User: What surface does this minibinder cover on its target, a 4Fe-4S ferredoxin-type domain-containing protein?

Target: MANIIHYRNKCIGCGICYEMMPENWRMSKKDGKATLLKSVLKKDTSILPIHPAMIPEAQKVAKACPVKIIRVNEF

Starting binder: SMKYEKYFKGFIERADKGLTKKQTRNLLTTIGYILGNEEAAKEAQKVLDETGDKKKALVEVLKNVKTEEQAKKVAAQMKITIKVFEKVNNS

In silico complex, binder last:
């Protein structure tokens, strides 16, 4: 298992996460930032548990984020 | 003008045509981050706010591209970000 961790308040709205994983991300029309769909918000952090099969693609998204505010933590 | 104009010419026109002012602000910030030059993004955002001219603001930030490597990185990211916001605007 793993968690996708998104520090949304630091997001600059580049859109790459939505482009790469459109089933897990949307771009907000309200503030232009990425929203991690079905995540739990704790303070400034959005957290979504994902199946191990999604880990490679999620790691590619984390690397592509220009501001490096997406993390993939295995547990 | 821009030293590496050939990398950006088509993307500037696409962004001007297809992005909102708010989305253009986000693109300017993204370019500034890739360049390691937040001040260039802020200066370009000021141009956007003062003139409303998206194309002029994009030219302003892109003047700060100093190397071909930077130009390629910026152009690649512009392509992605513009495509994303075009989809958002058409949905």
């Amino acid at each position: 298992m793993a968690n996708i961790i998104h520090y949304r308040n630091k997001c600059i709205g580049c859109g790459i996460c939505y482009e790469m994983m459109p089933e897990n991300w949307r771009m907000s029309k309200k503030d232009g930032k990425a929203t991690l769909l079905k995540s739990v918000l704790k303070k400034d952090t959005s957290i979504l548990p994902i199946h191990p099969a999604m880990i490679p693609e999620a790691q590619k998204v984390a690397k592509a984020c220009p501001v490096k505010i997406i993390r993939v933590n295995e547990f | 003008s821009m030293k590496y104009e050939k990398y950006f010419k088509g993307f500037i026109e696409r962004a001007d045509k297809g992005l909102t002012k708010k989305q253009t602000r986000n693109l300017l910030t993204t370019i500034g981050y890739i360049l390691g030059n937040e001040e260039a993004a802020k200066e370009a955002q000021k141009v956007l706010d003062e003139t409303g001219d998206k194309k002029k603001a994009l030219v302003e930030v892109l003047k700060n591209v100093k190397t071909e490597e930077q130009a390629k990185k910026v152009a690649a990211q512009m392509k992605i970000t513009i495509k994303v916001f075009e989809k958002v605007n058409n949905s």

Expert: It covers the target's loop from Ile12 to Gly15, the adjoining helix with Ile16, Tyr18 and Glu19, the stretch from Met27 to Gly32, and Pro66 and Val67. The binder uses its second helix (including positions 22 to 33) and fifth helix (including 77 to 88). All structures and outcomes here are computed, so experiments might show something different.

User: Taking the start as the parent sequence, would glutamine 77 to leucine plus valine 84 to leucine be expected to raise or lower binding? Gln77 grazes the target's Cys14, Ile16 and Pro66, while Val84 rests against Gly15, Tyr18 and Glu19.

Expert: The pair is predicted to lower it, by a lot. No reliable pose emerges. Leucine may crowd the target helix, but neither replacement can be blamed alone.

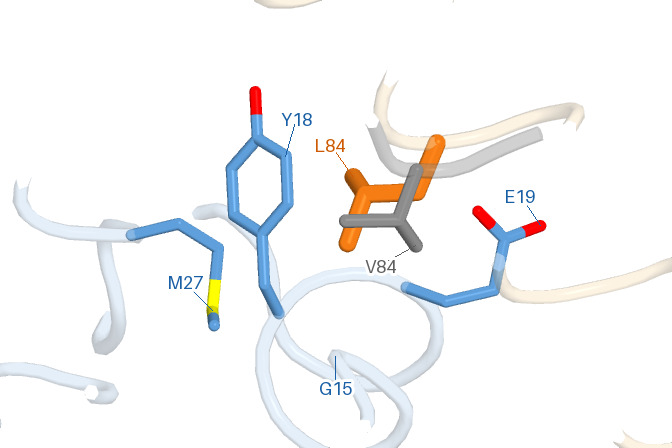
Valine 84 to leucine, overlaid on the parent pose, with the old side chain gray, the new one orange and target Gly15, Tyr18, Glu19 and Met27 blue. These views use one predicted model apiece and draw its polar contacts as dashes; the text counts only contacts that most of the models share.

User: Binder Lys83 forms a salt bridge with target Glu19. With lysine 83 to tyrosine, is binding predicted to drop?

Expert: Yes, it is predicted to drop. The pose is uncertain, but a neutral ring presumably cannot replace the charge pairing.

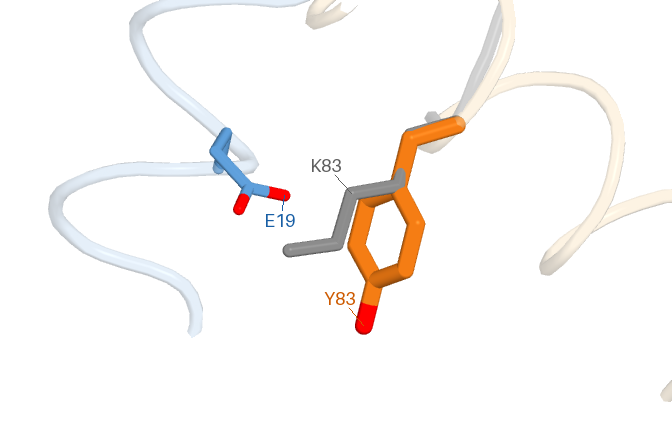
Lysine 83 to tyrosine, overlaid on the parent pose beside target Glu19.

User: Thr81 touches target Cys14 and hydrogen-bonds to its backbone. Is predicted binding better with threonine 81 to isoleucine plus lysine 83 to phenylalanine?

Expert: No, it is predicted to be far worse, with no dependable pose. Both the hydroxyl and the charge facing Glu19 disappear, and either loss could matter.

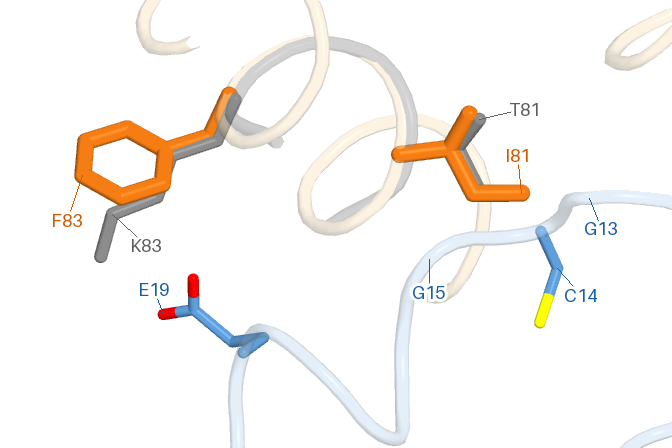
Threonine 81 to isoleucine and lysine 83 to phenylalanine, overlaid on the parent pose near target Cys14 and Glu19.

User: Tyr33 lies against target Pro66 and Val67, hydrogen-bonding to the proline's backbone. Is tyrosine 33 to arginine expected to give the target a stronger partner?

Expert: No, a much weaker one is predicted. The binder cannot be placed reliably; a charge probably suits this nonpolar patch poorly.

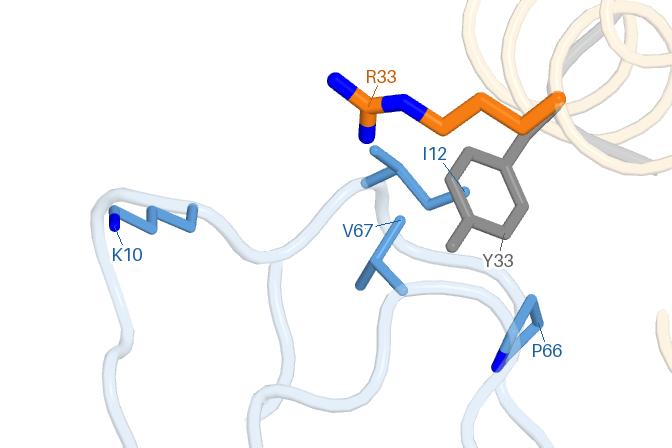
Tyrosine 33 to arginine, overlaid on the parent pose near target Ile12, Pro66 and Val67.

User: How would modelled binding shift with lysine 83 to arginine, opposite target Glu19, plus valine 88 to glutamate? Val88 contacts target Met27 and Lys29.

Expert: It is expected to weaken, and the new contacts are uncertain. Arginine keeps the positive charge, so glutamate beside Met27 is a suspect, though this design cannot separate them.

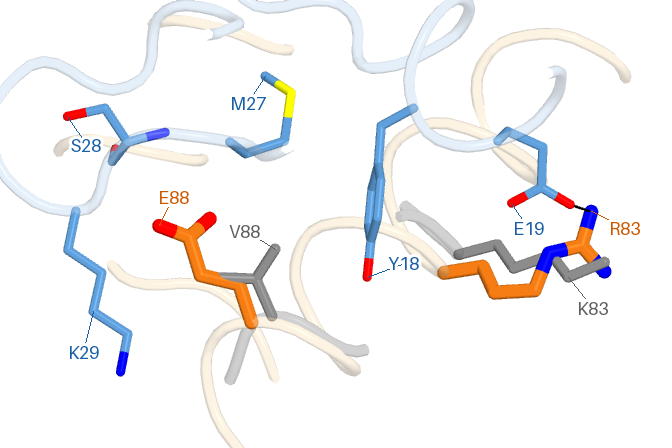
Lysine 83 to arginine and valine 88 to glutamate, with target Glu19, Met27 and Lys29.

User: Lys87 has no consistent contact with the target. How does a design with lysine 87 to glutamate compare with the parent sequence?

Expert: It is expected to bind more weakly. No trustworthy pose explains why, although repulsion from target Glu19 is plausible.

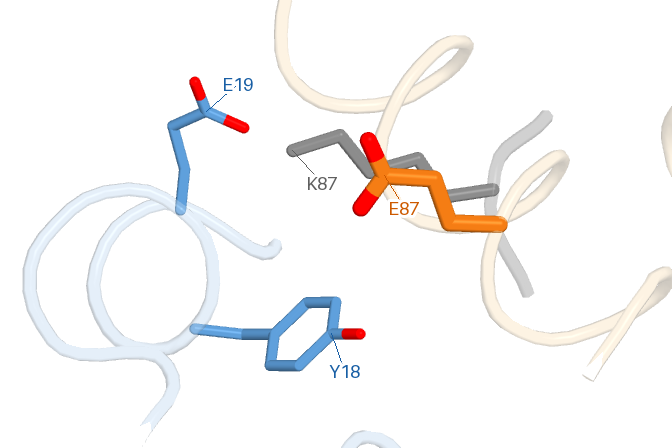
Lysine 87 to glutamate, with target Tyr18 and Glu19.

User: Back beside target Pro66 and Val67, would tyrosine 33 to phenylalanine be expected to raise or lower binding?

Expert: Neither; it is predicted to stay about level. The ring meets target Ile12 and Val67 without the hydrogen bond to Pro66, suggesting that the hydroxyl is dispensable. The parent sequence keeps tyrosine.

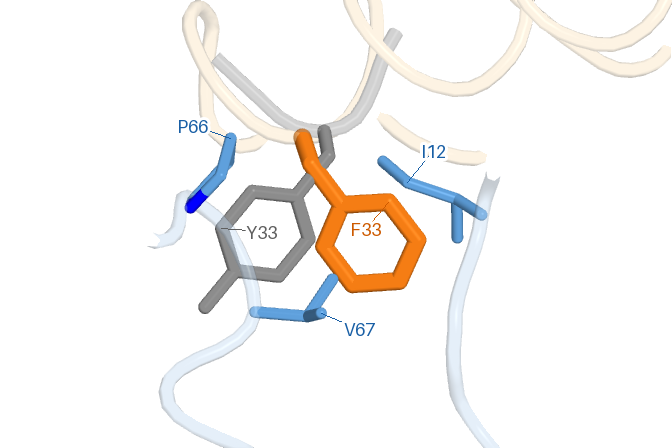
Tyrosine 33 to phenylalanine, with target Ile12, Pro66 and Val67.

User: Lys22 hydrogen-bonds to the backbone of target Lys30, and Asn26 brushes target Ile12, Gly13, Asp31 and Gly32. Assuming lysine 22 to alanine plus asparagine 26 to serine, is binding predicted to drop?

Expert: Yes, a drop is predicted, with no settled pose. The shorter side chains may fail to reach the target's loops, though their separate effects are unknown.

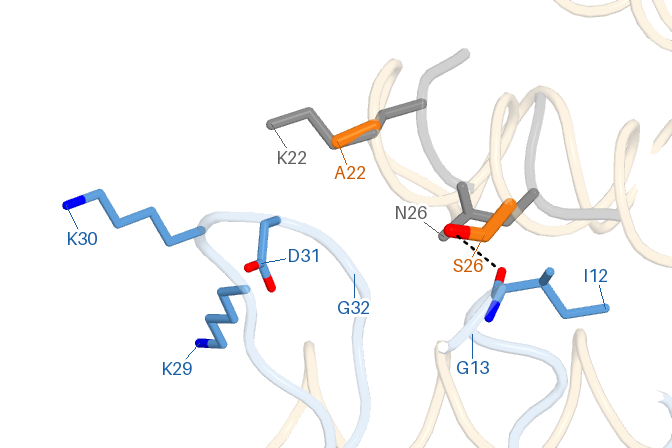
Lysine 22 to alanine and asparagine 26 to serine, with target Ile12, Lys30 and Asp31.

User: Thr29 leans on target Ile12. Is computed binding better with threonine 29 to serine?

Expert: No, the prediction is worse. The pose is unresolved, but serine lacks a methyl group that probably helps cover Ile12.

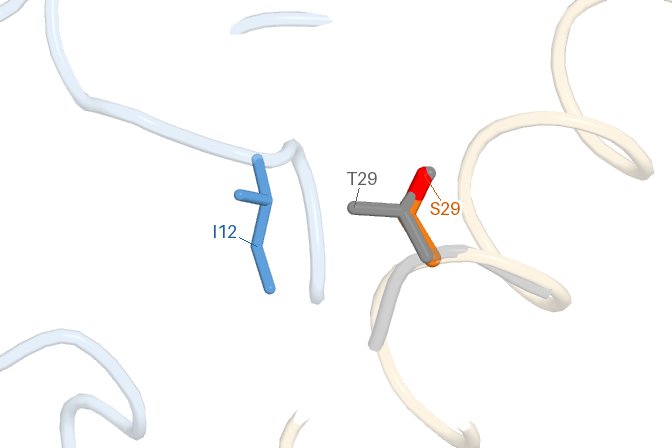
Threonine 29 to serine, with target Ile12.

User: Phe85 only skims target Gly13 and Gly32. Is phenylalanine 85 to tyrosine expected to make a stronger partner?

Expert: Yes, a stronger one is predicted. Tyr85 sits against Gly32 and hydrogen-bonds to both glycine backbones, so its hydroxyl probably ties the two segments to the binder. Binder Asn26 also gains a bond to the backbone of target Asp31, and Tyr33 reaches Ile12. This design becomes the parent sequence.

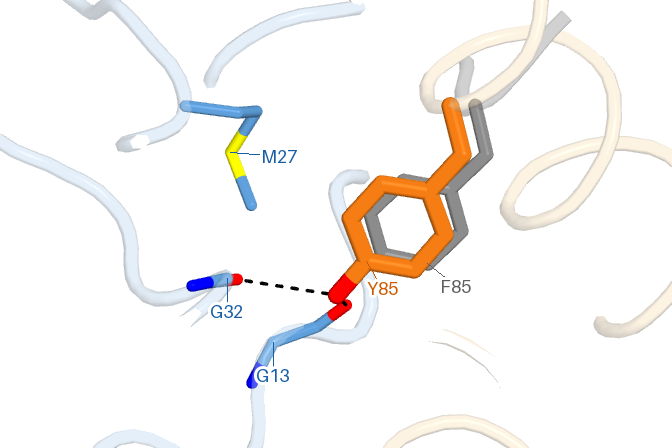
Phenylalanine 85 to tyrosine, with target Gly13, Met27 and Gly32.

User: How would modelled binding shift with valine 88 to isoleucine, where the valine meets target Met27 and Lys29?

Expert: It is expected to weaken sharply. Ile88 keeps those neighbours, but the hydrogen bonds from Asn26 to target Asp31 and from Tyr85 to target Gly32 vanish. The extra bulk may prop the binder away from that stretch.

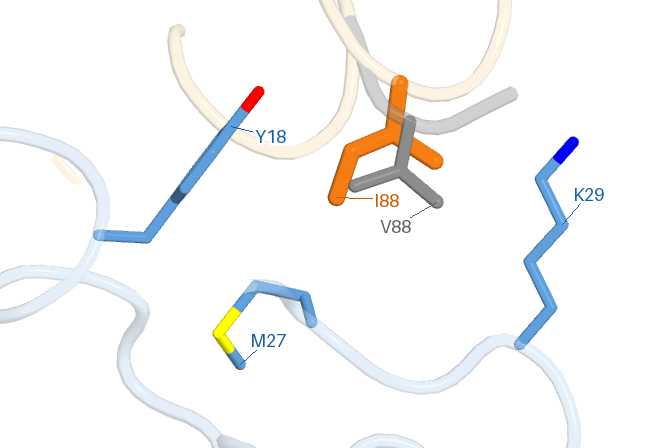
Valine 88 to isoleucine, with target Tyr18, Met27 and Lys29.

User: In this parent sequence, Lys22 bonds to target Lys30 and touches Asp31, while Tyr33 contacts Ile12 and Val67. Describe the predicted binding with lysine 22 to glutamine plus tyrosine 33 to isoleucine.

Expert: It is predicted to be much tighter. Gln22 retains only Asp31, and Ile33 only Ile12, so the contacts do not explain the gain, and neither replacement can take the credit alone. Both join Tyr85 in the parent sequence.

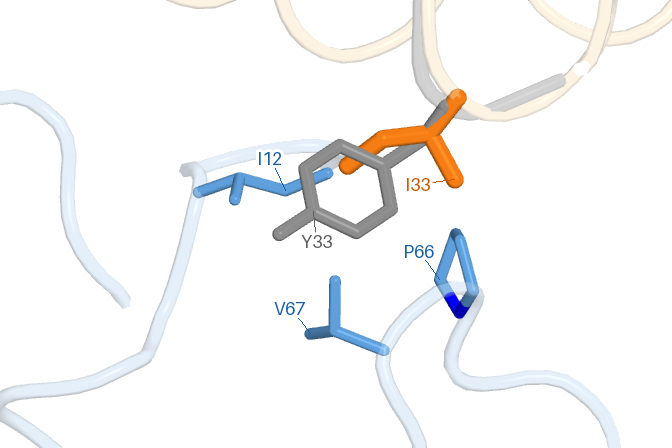
Tyrosine 33 to isoleucine, with target Ile12, Pro66 and Val67.

User: Binder Thr30 nestles against target Ile12 and Cys14. Would threonine 30 to isoleucine be expected to raise or lower binding?

Expert: It is predicted to lower it greatly. Those contacts persist and Lys87 gains a salt bridge to target Glu19, but Gln22 leaves Asp31, Thr29 leaves Ile12, and Gln77 loses a hydrogen bond that it makes to the Cys14 backbone in the parent. The larger side chain may unseat both helices.

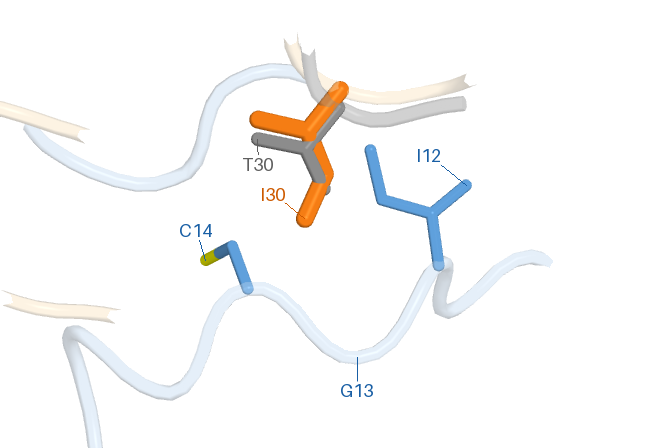
Threonine 30 to isoleucine, with target Ile12, Gly13 and Cys14.

User: Ile80 rests on target Ile16 and Glu19. With isoleucine 80 to methionine, is binding predicted to drop?

Expert: Yes, a steep drop is predicted. Met80 keeps both and adds target Gly15, while Gln77 loses touch with Ile16. A long, flexible chain may fit less well than a branched one.

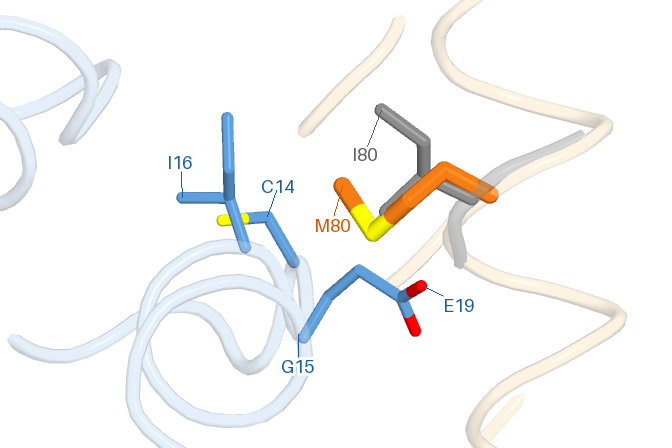
Isoleucine 80 to methionine, with target Gly15, Ile16 and Glu19.

User: Is predicted binding better with threonine 81 to serine, at the contact with target Cys14?

Expert: No, it is modelled as worse. Serine keeps the hydrogen bond but loses the packing. Asn26 switches its bond from target Asp31 to Gly32, Gln22 leaves Asp31, and Gln77 loses its bond to Cys14. Threonine's methyl probably steadies this arrangement.

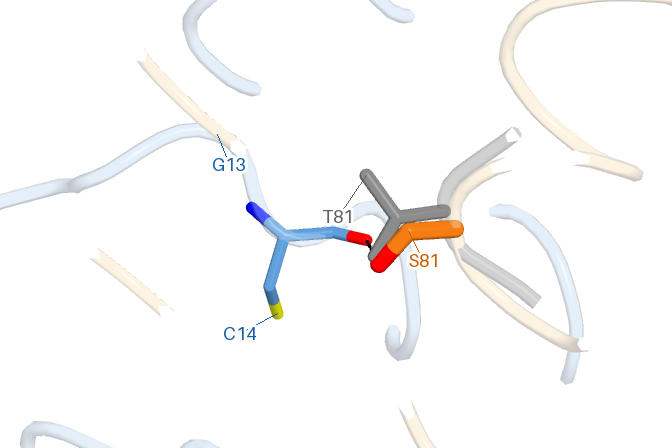
Threonine 81 to serine, with target Gly13 and Cys14.

User: Tyr85 bridges the backbones of target Gly13 and Gly32. Is tyrosine 85 to isoleucine predicted to make a stronger partner?

Expert: No, a far weaker one is expected. No credible pose results, probably because isoleucine has neither the reach nor the hydroxyl for that bridge.

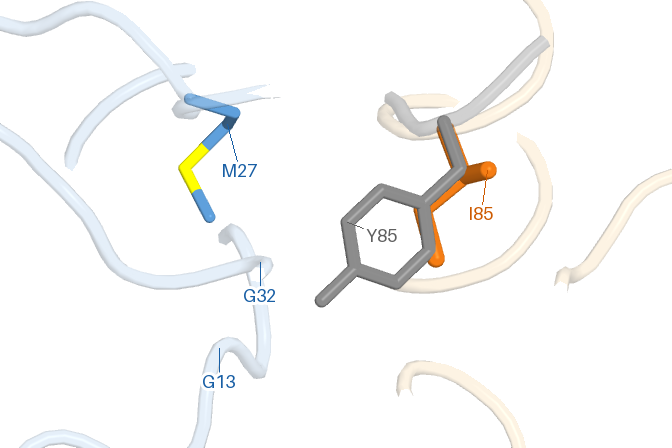
Tyrosine 85 to isoleucine, with target Gly13, Met27 and Gly32.

User: How would computed binding shift with isoleucine 80 to lysine, where the isoleucine covers target Ile16 and Glu19?

Expert: It is expected to weaken greatly. Lys80 hardly reaches Glu19, Lys83 loses its salt bridge there, and Gln77 lets go of target Cys14 and Ile16. Nonpolar fit seems to matter more here than an added charge.

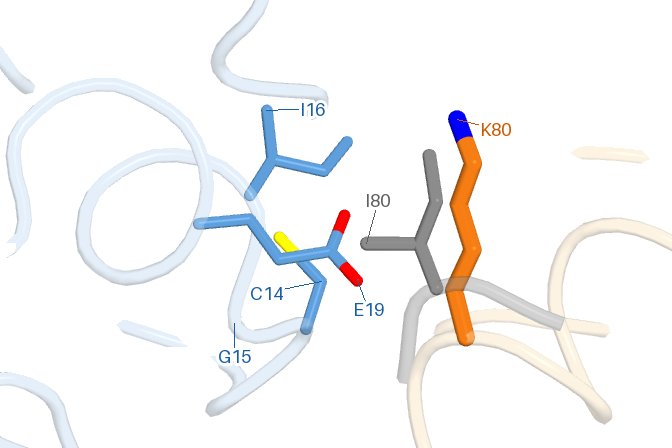
Isoleucine 80 to lysine, with target Cys14, Ile16 and Glu19.

User: Which design ranks best overall?

Expert: The one combining lysine 22 to glutamine, tyrosine 33 to isoleucine and phenylalanine 85 to tyrosine. It is predicted to bind far better than the start, with a confidently modelled interface.

Its sequence: SMKYEKYFKGFIERADKGLTKQQTRNLLTTIGIILGNEEAAKEAQKVLDETGDKKKALVEVLKNVKTEEQAKKVAAQMKITIKVYEKVNNS

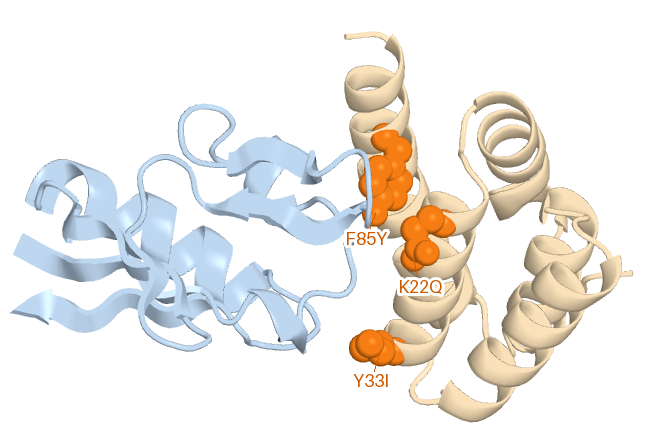
The whole complex, with the target pale blue, the binder pale orange and side chains that differ from the start as orange spheres.

User: What does this target want from a binder?

Expert: The predictions favor hydrogen bonds to its exposed backbone, surrounded by closely fitted packing. On the binder's fifth helix, that means Tyr85 bridging target Gly13 and Gly32, Gln77 and Thr81 bonding to Cys14, branched Ile80 over Ile16, positive Lys83 opposite Glu19, and small valines at 88 and probably 84.

On the second helix, they favor Thr29, Thr30 and a hydrophobic residue at 33 around target Ile12, with Asn26 bonding to Asp31. Ile33 and Gln22 are supported only as a pair.

They disfavor extra bulk at 30 or 88, trimming Thr29 or Thr81 to serine, long flexible chains at 80, arginine at 33 and glutamate at 87. An added contact is of little use if the surrounding ones come apart.